# Mutational analysis of a nanobody designed against a Bacteroidales protein

The target was a polymerase nucleotidyl transferase domain-containing protein from Bacteroidales.

Target sequence: MINNQILNAIRDKVSQIVPKGATVILFGSRARGDAREDSDWDVLILLDKDHITSQDIDDYSYPLCELGWDYNQCINTILYTKRDWESSIISPFRENVTEDGIKLLG

Starting nanobody (the binder, numbered sequentially): EVQLVESGGGVVQPGGSLRLSCAASGFRVGFYLMSWVRQAPGKGPEWVSSIYGIQGGTLYADSVKGRFTISRDNSKNTLYLQMNSLRPEDTALYYCARDGGSSEDSSGYVSSQGTLVTVSS

In silico complex, binder last:
Amino acid sequence: MINNQILNAIRDKVSQIVPKGATVILFGSRARGDAREDSDWDVLILLDKDHITSQDIDDYSYPLCELGWDYNQCINTILYTKRDWESSIISPFRENVTEDGIKLLG
Amino acid sequence: EVQLVESGGGVVQPGGSLRLSCAASGFRVGFYLMSWVRQAPGKGPEWVSSIYGIQGGTLYADSVKGRFTISRDNSKNTLYLQMNSLRPEDTALYYCARDGGSSEDSSGYVSSQGTLVTVSS
Repeated sequence: MINNQILNAIRDKVSQIVPKGATVILFGSRARGDAREDSDWDVLILLDKDHITSQDIDDYSYPLCELGWDYNQCINTILYTKRDWESSIISPFRENVTEDGIKLLG
Repeated sequence: EVQLVESGGGVVQPGGSLRLSCAASGFRVGFYLMSWVRQAPGKGPEWVSSIYGIQGGTLYADSVKGRFTISRDNSKNTLYLQMNSLRPEDTALYYCARDGGSSEDSSGYVSSQGTLVTVSS
């Protein structure tokens, strides 16, 4: 019930704020279905641009962090460009997200 | 210029502890996914742990869960790895990395040179 509210809020917020061409993925225990009540919400945003900027953090990461506070939840956001995501060659992290992640947008 | 400089490696007996540090310059560690990676002799790189997000989400490889703790101090722009209950198989060159780039510094993947951790009797 509360988890569905938060998930819907995350989905709605990213739909509002991320640009066209972005991909948003929920990963971690919330995506796997083995989360505890105190587990974080882990969100990956893949942007269709050349480089991540400080403005991207202000535009995308901060609003999701603030949303988490409204629900007394911890939402952690990771930003990558699509290029950097595809070219990360020593990242078992990418493999785990690919296996377990749930696409929220894009 | 973007740079990562690590320290804290050394020789320790099994069951011992070490704390690694990684000082960053040219970017803020709190805004990126930061990782520790290790490479044992004759093997490829193995991801160890990451910290990310404004609030500091953490991820660990199964082989180190419960023994290692990643942390950061954003005011010092420094990443840490506390390694407890060390085993001989933890012997490796450990380095820190930022995966991904920033237009402000034109850098993509950035890593430190590495610090050797040797766990042996």

All structures and binding outcomes below were computational predictions, and none was measured experimentally.

(1) Asparagine in place of each of Gln55, Gly57 and Asp99 in the starting binder sharply reduced predicted binding. In the parent, Gln55 lay against target Cys65 and Cys74, Gly57 grazed target Asp40 and Asn76, and Asp99 hydrogen-bonded to target Ser88. The mutant could not be placed reliably, so its contacts offered no explanation.

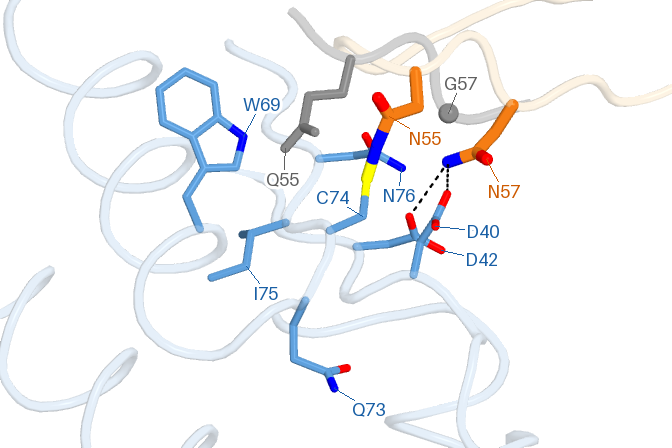
Asparagine in place of binder Gln55 and Gly57, with old side chains gray, new ones orange and target residues, including Asp40, Cys74 and Asn76, blue. In every panel, a dashed line is a polar contact in that particular model; the text counts only contacts that most of the models share.

(2) With alanine in place of Gly53 and threonine in place of Gly101, predicted affinity fell. Gly53 had lightly touched target Asn76 and Thr77, and the Gly101 backbone had hydrogen-bonded to target Asp84. Replacing flexible glycines may have strained the loops, although the mutant's pose was uncertain.

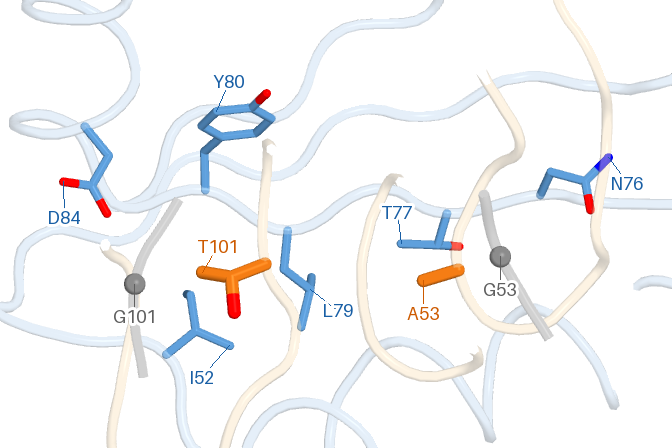
Alanine in place of Gly53 and threonine in place of Gly101, overlaid on the parent's pose near target Asn76, Thr77 and Asp84.

(3) The mutant with leucine in place of Phe31, isoleucine in place of Leu33 and serine in place of Asp99 was a poorer predicted binder. The original residues had met target Ile57, Ile78 with Phe93, and Ser88, respectively. No dependable complex emerged to show which contact had suffered.

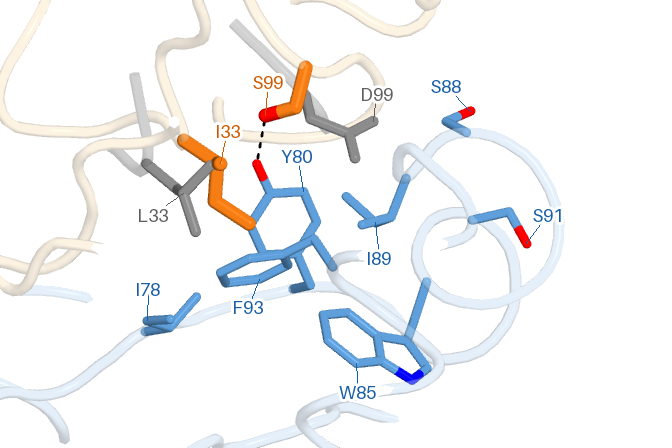
Isoleucine in place of Leu33 and serine in place of Asp99, with target Ile78, Ser88 and Phe93.

(4) Leucine in place of Ile54 and methionine in place of Asp99 were predicted to diminish binding. Ile54 had rested on target Ser61, Tyr62 and Cys65. Methionine would be a poor hydrogen-bond partner for target Ser88, but the binding mode was unresolved.

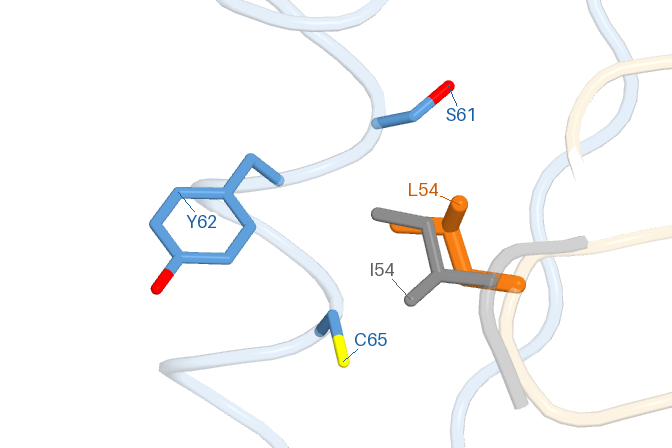
Leucine in place of Ile54, with target Ser61, Tyr62 and Cys65.

(5) With tyrosine in place of Phe31, arginine in place of Gln55 and serine in place of Asp105, predicted affinity rose greatly. Whereas Gln55 had lain against target Cys65 and Cys74, Arg55 formed a salt bridge with target Asp40, ran along Cys74, Ile75 and Asn76, and made a backbone hydrogen bond with Asn76. Binder Ile54 gained backbone hydrogen bonds with target Asn76 and Thr77. Tyr31 kept target Ile57 and added Ser54, while position 105 had no steady partner before or after. Arginine's reach and positive charge probably suited this site, although its effect was not isolated. This mutant became the parent.

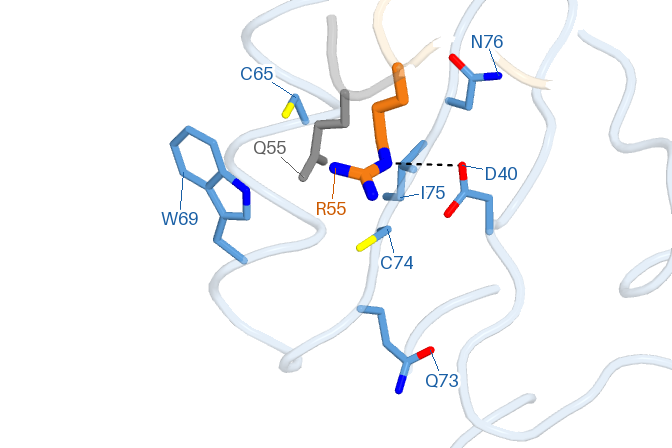
Arginine in place of Gln55, with target Asp40, Cys74, Ile75 and Asn76.

(6) Leucine in place of Tyr31 and glycine in place of Arg55 gave a far poorer predicted binder. Gly55, lacking a side chain, lost the salt bridge and only brushed target Asn76, and Leu31 kept target Ile57 but not Ser54. Binder Tyr52 and Ile54 also lost their backbone bonds to target Asn76.

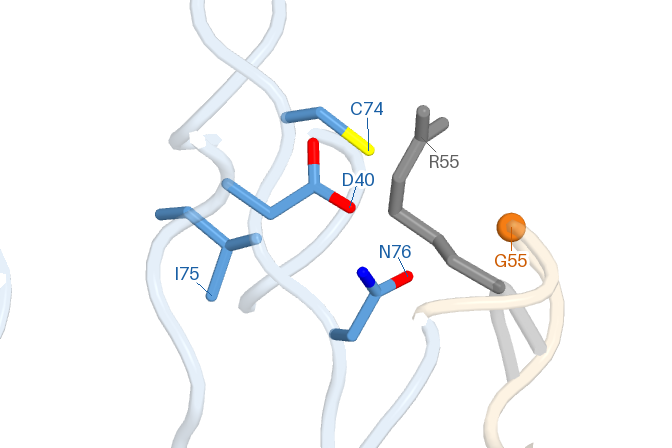
Glycine in place of Arg55, with target Asp40 and Asn76.

(7) Predicted binding was much reduced by aspartate in place of Tyr31, phenylalanine in place of Leu33 and histidine in place of Arg55. The pose shifted. Histidine, shorter and mostly neutral, retained target Cys74 and Asn76 but not the Asp40 salt bridge. Asp31 lost target Ser54, and the added contact of Phe33 with target Ile78 evidently did not compensate.

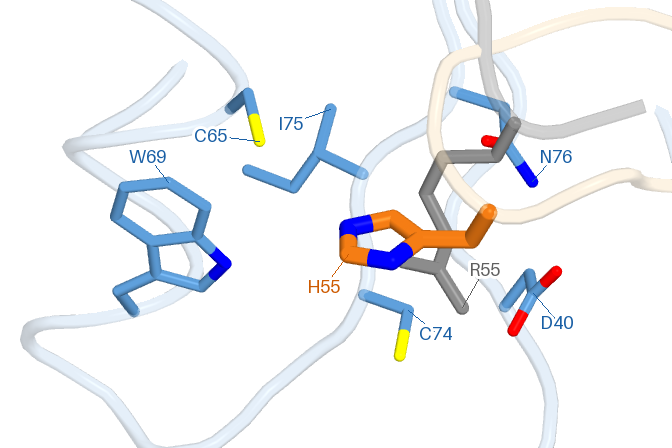
Histidine in place of Arg55, with target Asp40, Cys74 and Asn76.

(8) Proline in place of Leu59, aspartate in place of Gly101 and arginine in place of Ser102 were expected to reduce affinity severely. Leu59 had contacted target Phe93, and both other residues had hydrogen-bonded to target Asp84. Asp101 might have repelled that carboxylate, but no trustworthy pose was obtained.

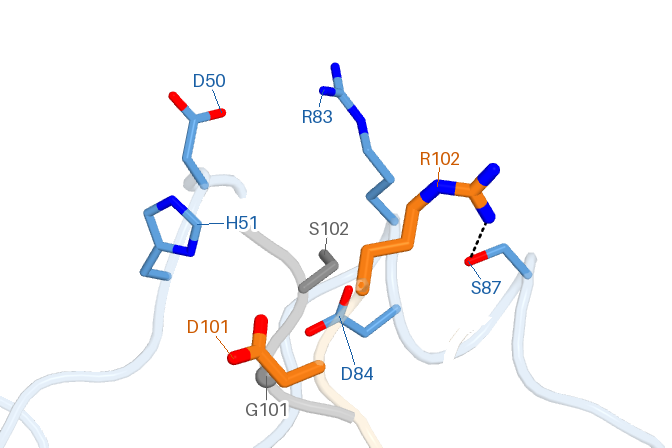
Aspartate in place of Gly101 and arginine in place of Ser102, with target His51 and Asp84.

(9) With phenylalanine in place of both Tyr31 and Leu33, and glycine in place of Ser103, predicted affinity fell steeply. Phe33 added target Ile78 and Tyr80, Phe31 lost target Ser54, and position 103 stayed peripheral. Binder Tyr52 and Ile54 lost backbone bonds to target Asn76 and Thr77, respectively, suggesting that added bulk at position 33 displaced their loop.

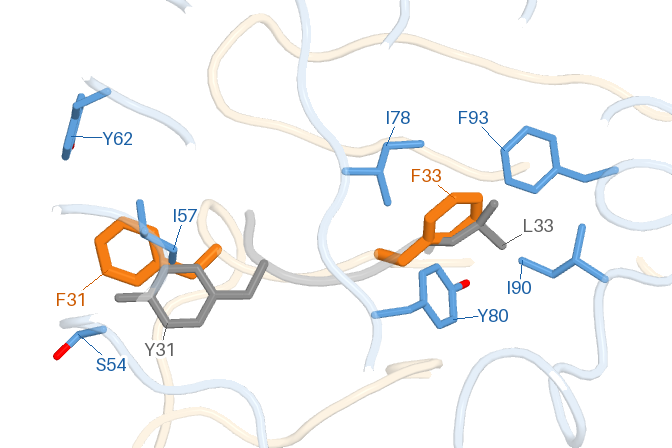
Phenylalanine in place of Tyr31 and Leu33, with target Ser54, Ile57, Tyr80 and Phe93.

(10) Isoleucine in place of Arg55, tryptophan in place of Asp99 and tyrosine in place of Gly100 greatly reduced predicted binding. The mutations removed the charge that paired with target Asp40 and the aspartate that hydrogen-bonded to target Tyr80, Ser88 and the Ile89 backbone. Gly100 had made only slight contact. Where the new side chains lay was uncertain.

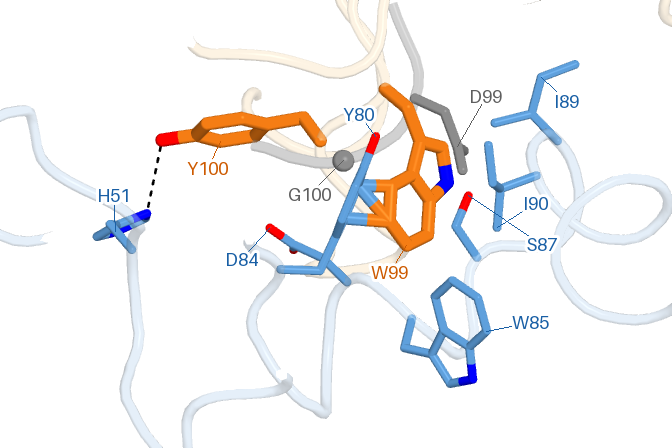
Tryptophan in place of Asp99 and tyrosine in place of Gly100, with target Tyr80, Asp84 and Ile89.

(11) Leucine in place of Asp99 and aspartate in place of Ser102 produced a much poorer predicted binder, with no reliable placement on the target. A leucine side chain could not replace the hydrogen bonds of Asp99, and Asp102 may have been repelled by target Asp84, to which the serine had bonded.

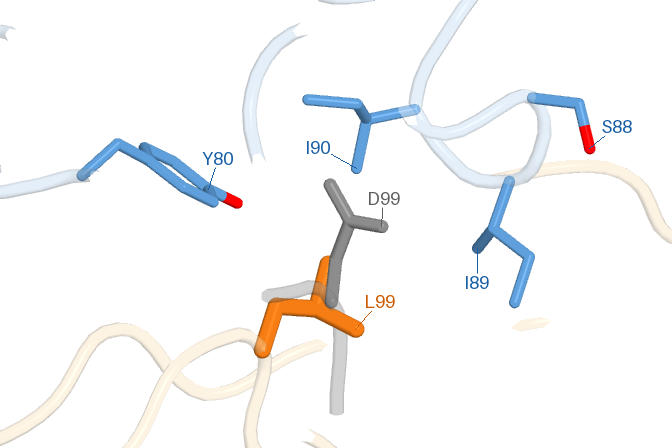
Leucine in place of Asp99, with target Tyr80, Ser88 and Ile90.

(12) Threonine in place of Arg28, asparagine in place of Arg55 and aspartate in place of Ser105 were predicted to diminish binding markedly. In a shifted pose, Asn55 retained only target Cys74, and binder Tyr31 lost target Ser54. Positions 28 and 105 had no steady contacts in either design, making the missing arginine the likeliest cause.

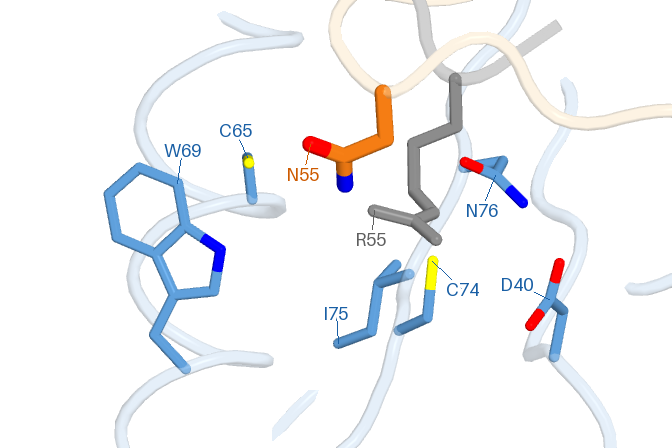
Asparagine in place of Arg55, with target Asp40 and Cys74.

(13) With phenylalanine in place of Tyr31 and asparagine in place of both Tyr52 and Gly108, predicted affinity dropped sharply. Tyr52 had nestled against target Phe27, Asp42, Ile78 and Phe93 and hydrogen-bonded to Asp42. In a different pose, Asn52 bonded to target Asn76 and the Thr77 backbone but replaced none of that packing, presumably for want of a ring. Phe31 and Asn108 made no lasting contact.

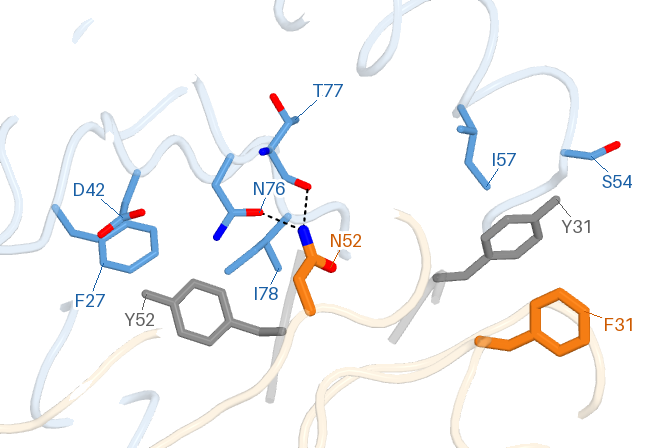
Asparagine in place of Tyr52 and phenylalanine in place of Tyr31, with target Phe27, Asp42 and Ile57.

(14) Leucine in place of Ile54, lysine in place of Gly101 and aspartate in place of Ser102 were expected to reduce affinity greatly. Leu54 lost target Ser61 and the backbone bond with Thr77, perhaps through its different branching. Positions 101 and 102 no longer hydrogen-bonded to target Asp84 or His51, nor binder Tyr52 to target Asp42.

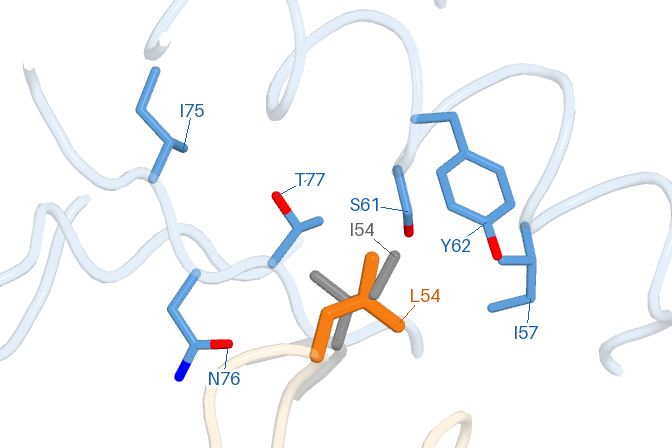
Leucine in place of Ile54, with target Ser61, Tyr62 and Thr77.

(15) Arginine in place of Ser50 and alanine in place of Asp99 left predicted binding far weaker. Alanine removed the carboxylate facing target Tyr80 and Ser88, and arginine may have crowded target Ile90, which Ser50 had just reached. The modelled complex was too uncertain to distinguish these possibilities.

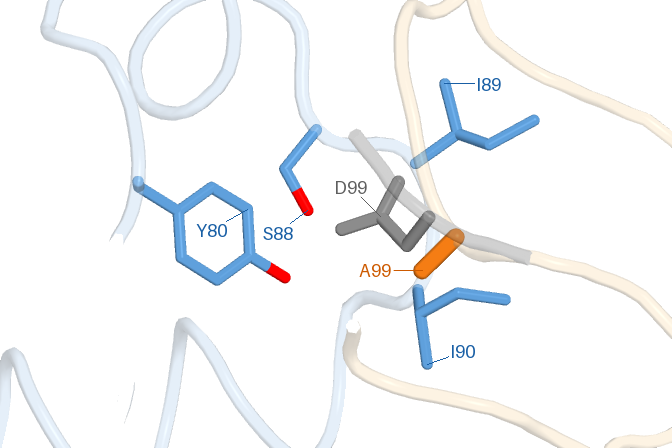
Alanine in place of Asp99, overlaid on the parent's pose near target Tyr80, Ser88 and Ile90.

(16) The mutant with glutamine in place of Arg55, alanine in place of Gly101 and glycine in place of Ser102 was a far poorer predicted binder. Neutral Gln55 kept target Cys74 and the backbone bond with Asn76 but lost the salt bridge. Of the hydrogen bonds at positions 101 and 102, only that from the Gly102 backbone to target Asp84 remained.

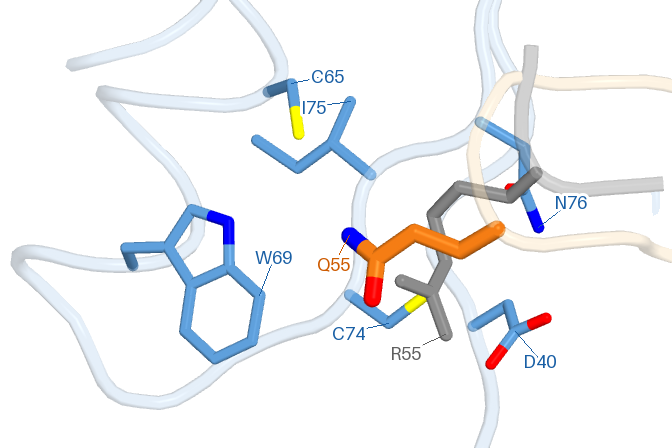
Glutamine in place of Arg55, with target Asp40, Cys74 and Asn76.

(17) Serine in place of Arg55 and aspartate in place of Gly101 were predicted to diminish binding strongly. Ser55, apparently too short, made only glancing contacts, and Asp101 lost the backbone bond to target Asp84. Binder Tyr52 and Ile54 again lost their respective backbone bonds to target Asn76 and Thr77.

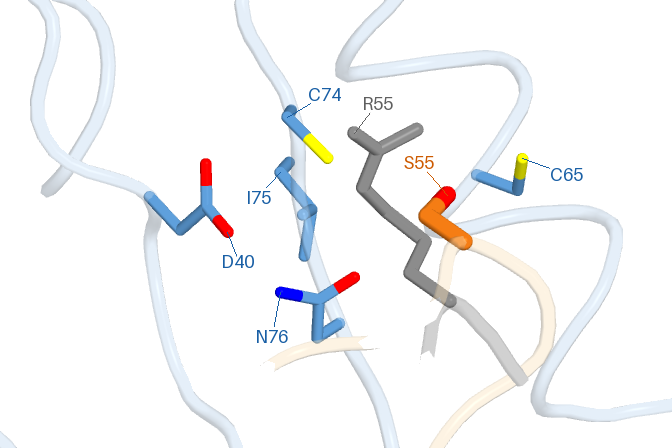
Serine in place of Arg55, with target Asp40, Cys74 and Asn76.

(18) With threonine in place of Arg28 and leucine in place of Gly100, predicted binding was improved. Gly100 had only skimmed target Tyr80 and Asp84, whereas Leu100 packed against both and against target Trp85 and Ile89. Binder Leu33 gained packing and a backbone bond with target Tyr80, and binder Val37 reached target Ile90, although Asp99 gave up its side-chain bonds to target Tyr80 and Ser88. As position 28 had no steady contact before or after, filling this largely hydrophobic site was the probable, though not isolated, cause. This mutant became the parent.

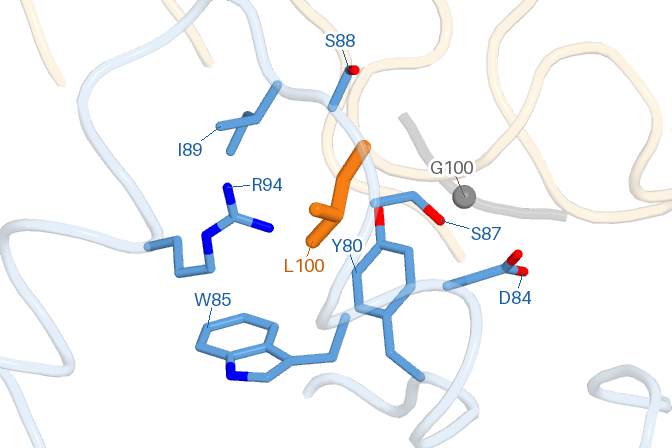
Leucine in place of Gly100, with the old binder overlaid on the new pose near target Tyr80, Trp85 and Ile89.

(19) Glutamate in place of Tyr31, alanine in place of Arg55 and aspartate in place of Ser105 caused a large fall in predicted affinity. The binder adopted another pose, in which none of the three held a steady contact. Lost were the packing on target Ser54 and Ile57, the salt bridge, and a hydrogen bond that Ser105 made in this parent to target Asp84, which aspartate would be expected to repel.

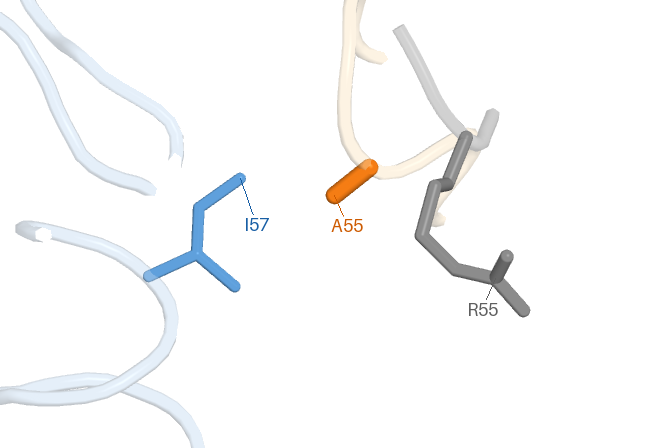
Alanine in place of Arg55, with the old binder overlaid on the new pose and target Ile57 drawn.

The best design was mutant 18, a far better predicted binder than the starting nanobody. It carried Tyr31, Arg55 and Ser105 from mutant 5, together with Thr28 and Leu100.

Final sequence: EVQLVESGGGVVQPGGSLRLSCAASGFTVGYYLMSWVRQAPGKGPEWVSSIYGIRGGTLYADSVKGRFTISRDNSKNTLYLQMNSLRPEDTALYYCARDLGSSESSSGYVSSQGTLVTVSS

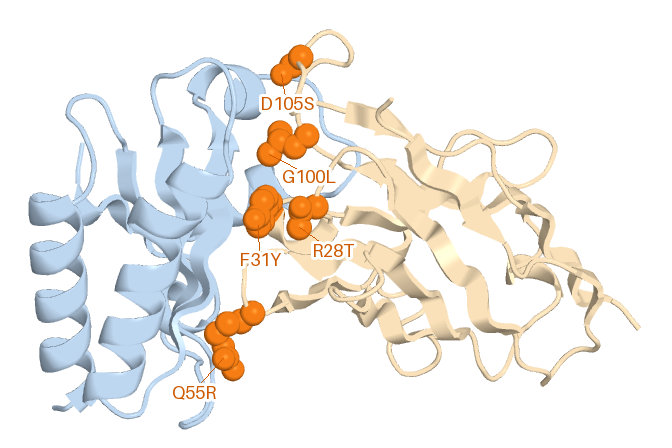
The final complex, with the target pale blue, the binder pale orange and side chains that differ from the start as orange spheres.

The predictions favored a binder anchored in two regions. In one, a long, positive side chain at position 55 paired with target Asp40, tyrosine at 52 offered a ring to target Phe27 and Phe93 and a hydrogen bond to Asp42, and isoleucine at 54 lay on target Tyr62 while its backbone bonded to Asn76 and Thr77. Tyrosine at 31 added packing on target Ser54 and Ile57.

In the other, leucine at 100 fitted among target Tyr80, Trp85 and Ile89, while binder Leu33, Val37, Trp47, Leu59 and Tyr109 covered target Ile90, Pro92 and Phe93. Small polar residues supplied hydrogen bonds: Asp99 to target Ser91 and the Ile90 backbone, and Ser105 and Ser107 to target Asp84.

The predictions disfavored shorter, neutral residues at binder position 55, replacement of Tyr52, Asp99 or Gly101, phenylalanine at 33, leucine at 54, and acidic residues near target Asp84. Because every mutant combined mutations, each of these preferences remained an inference.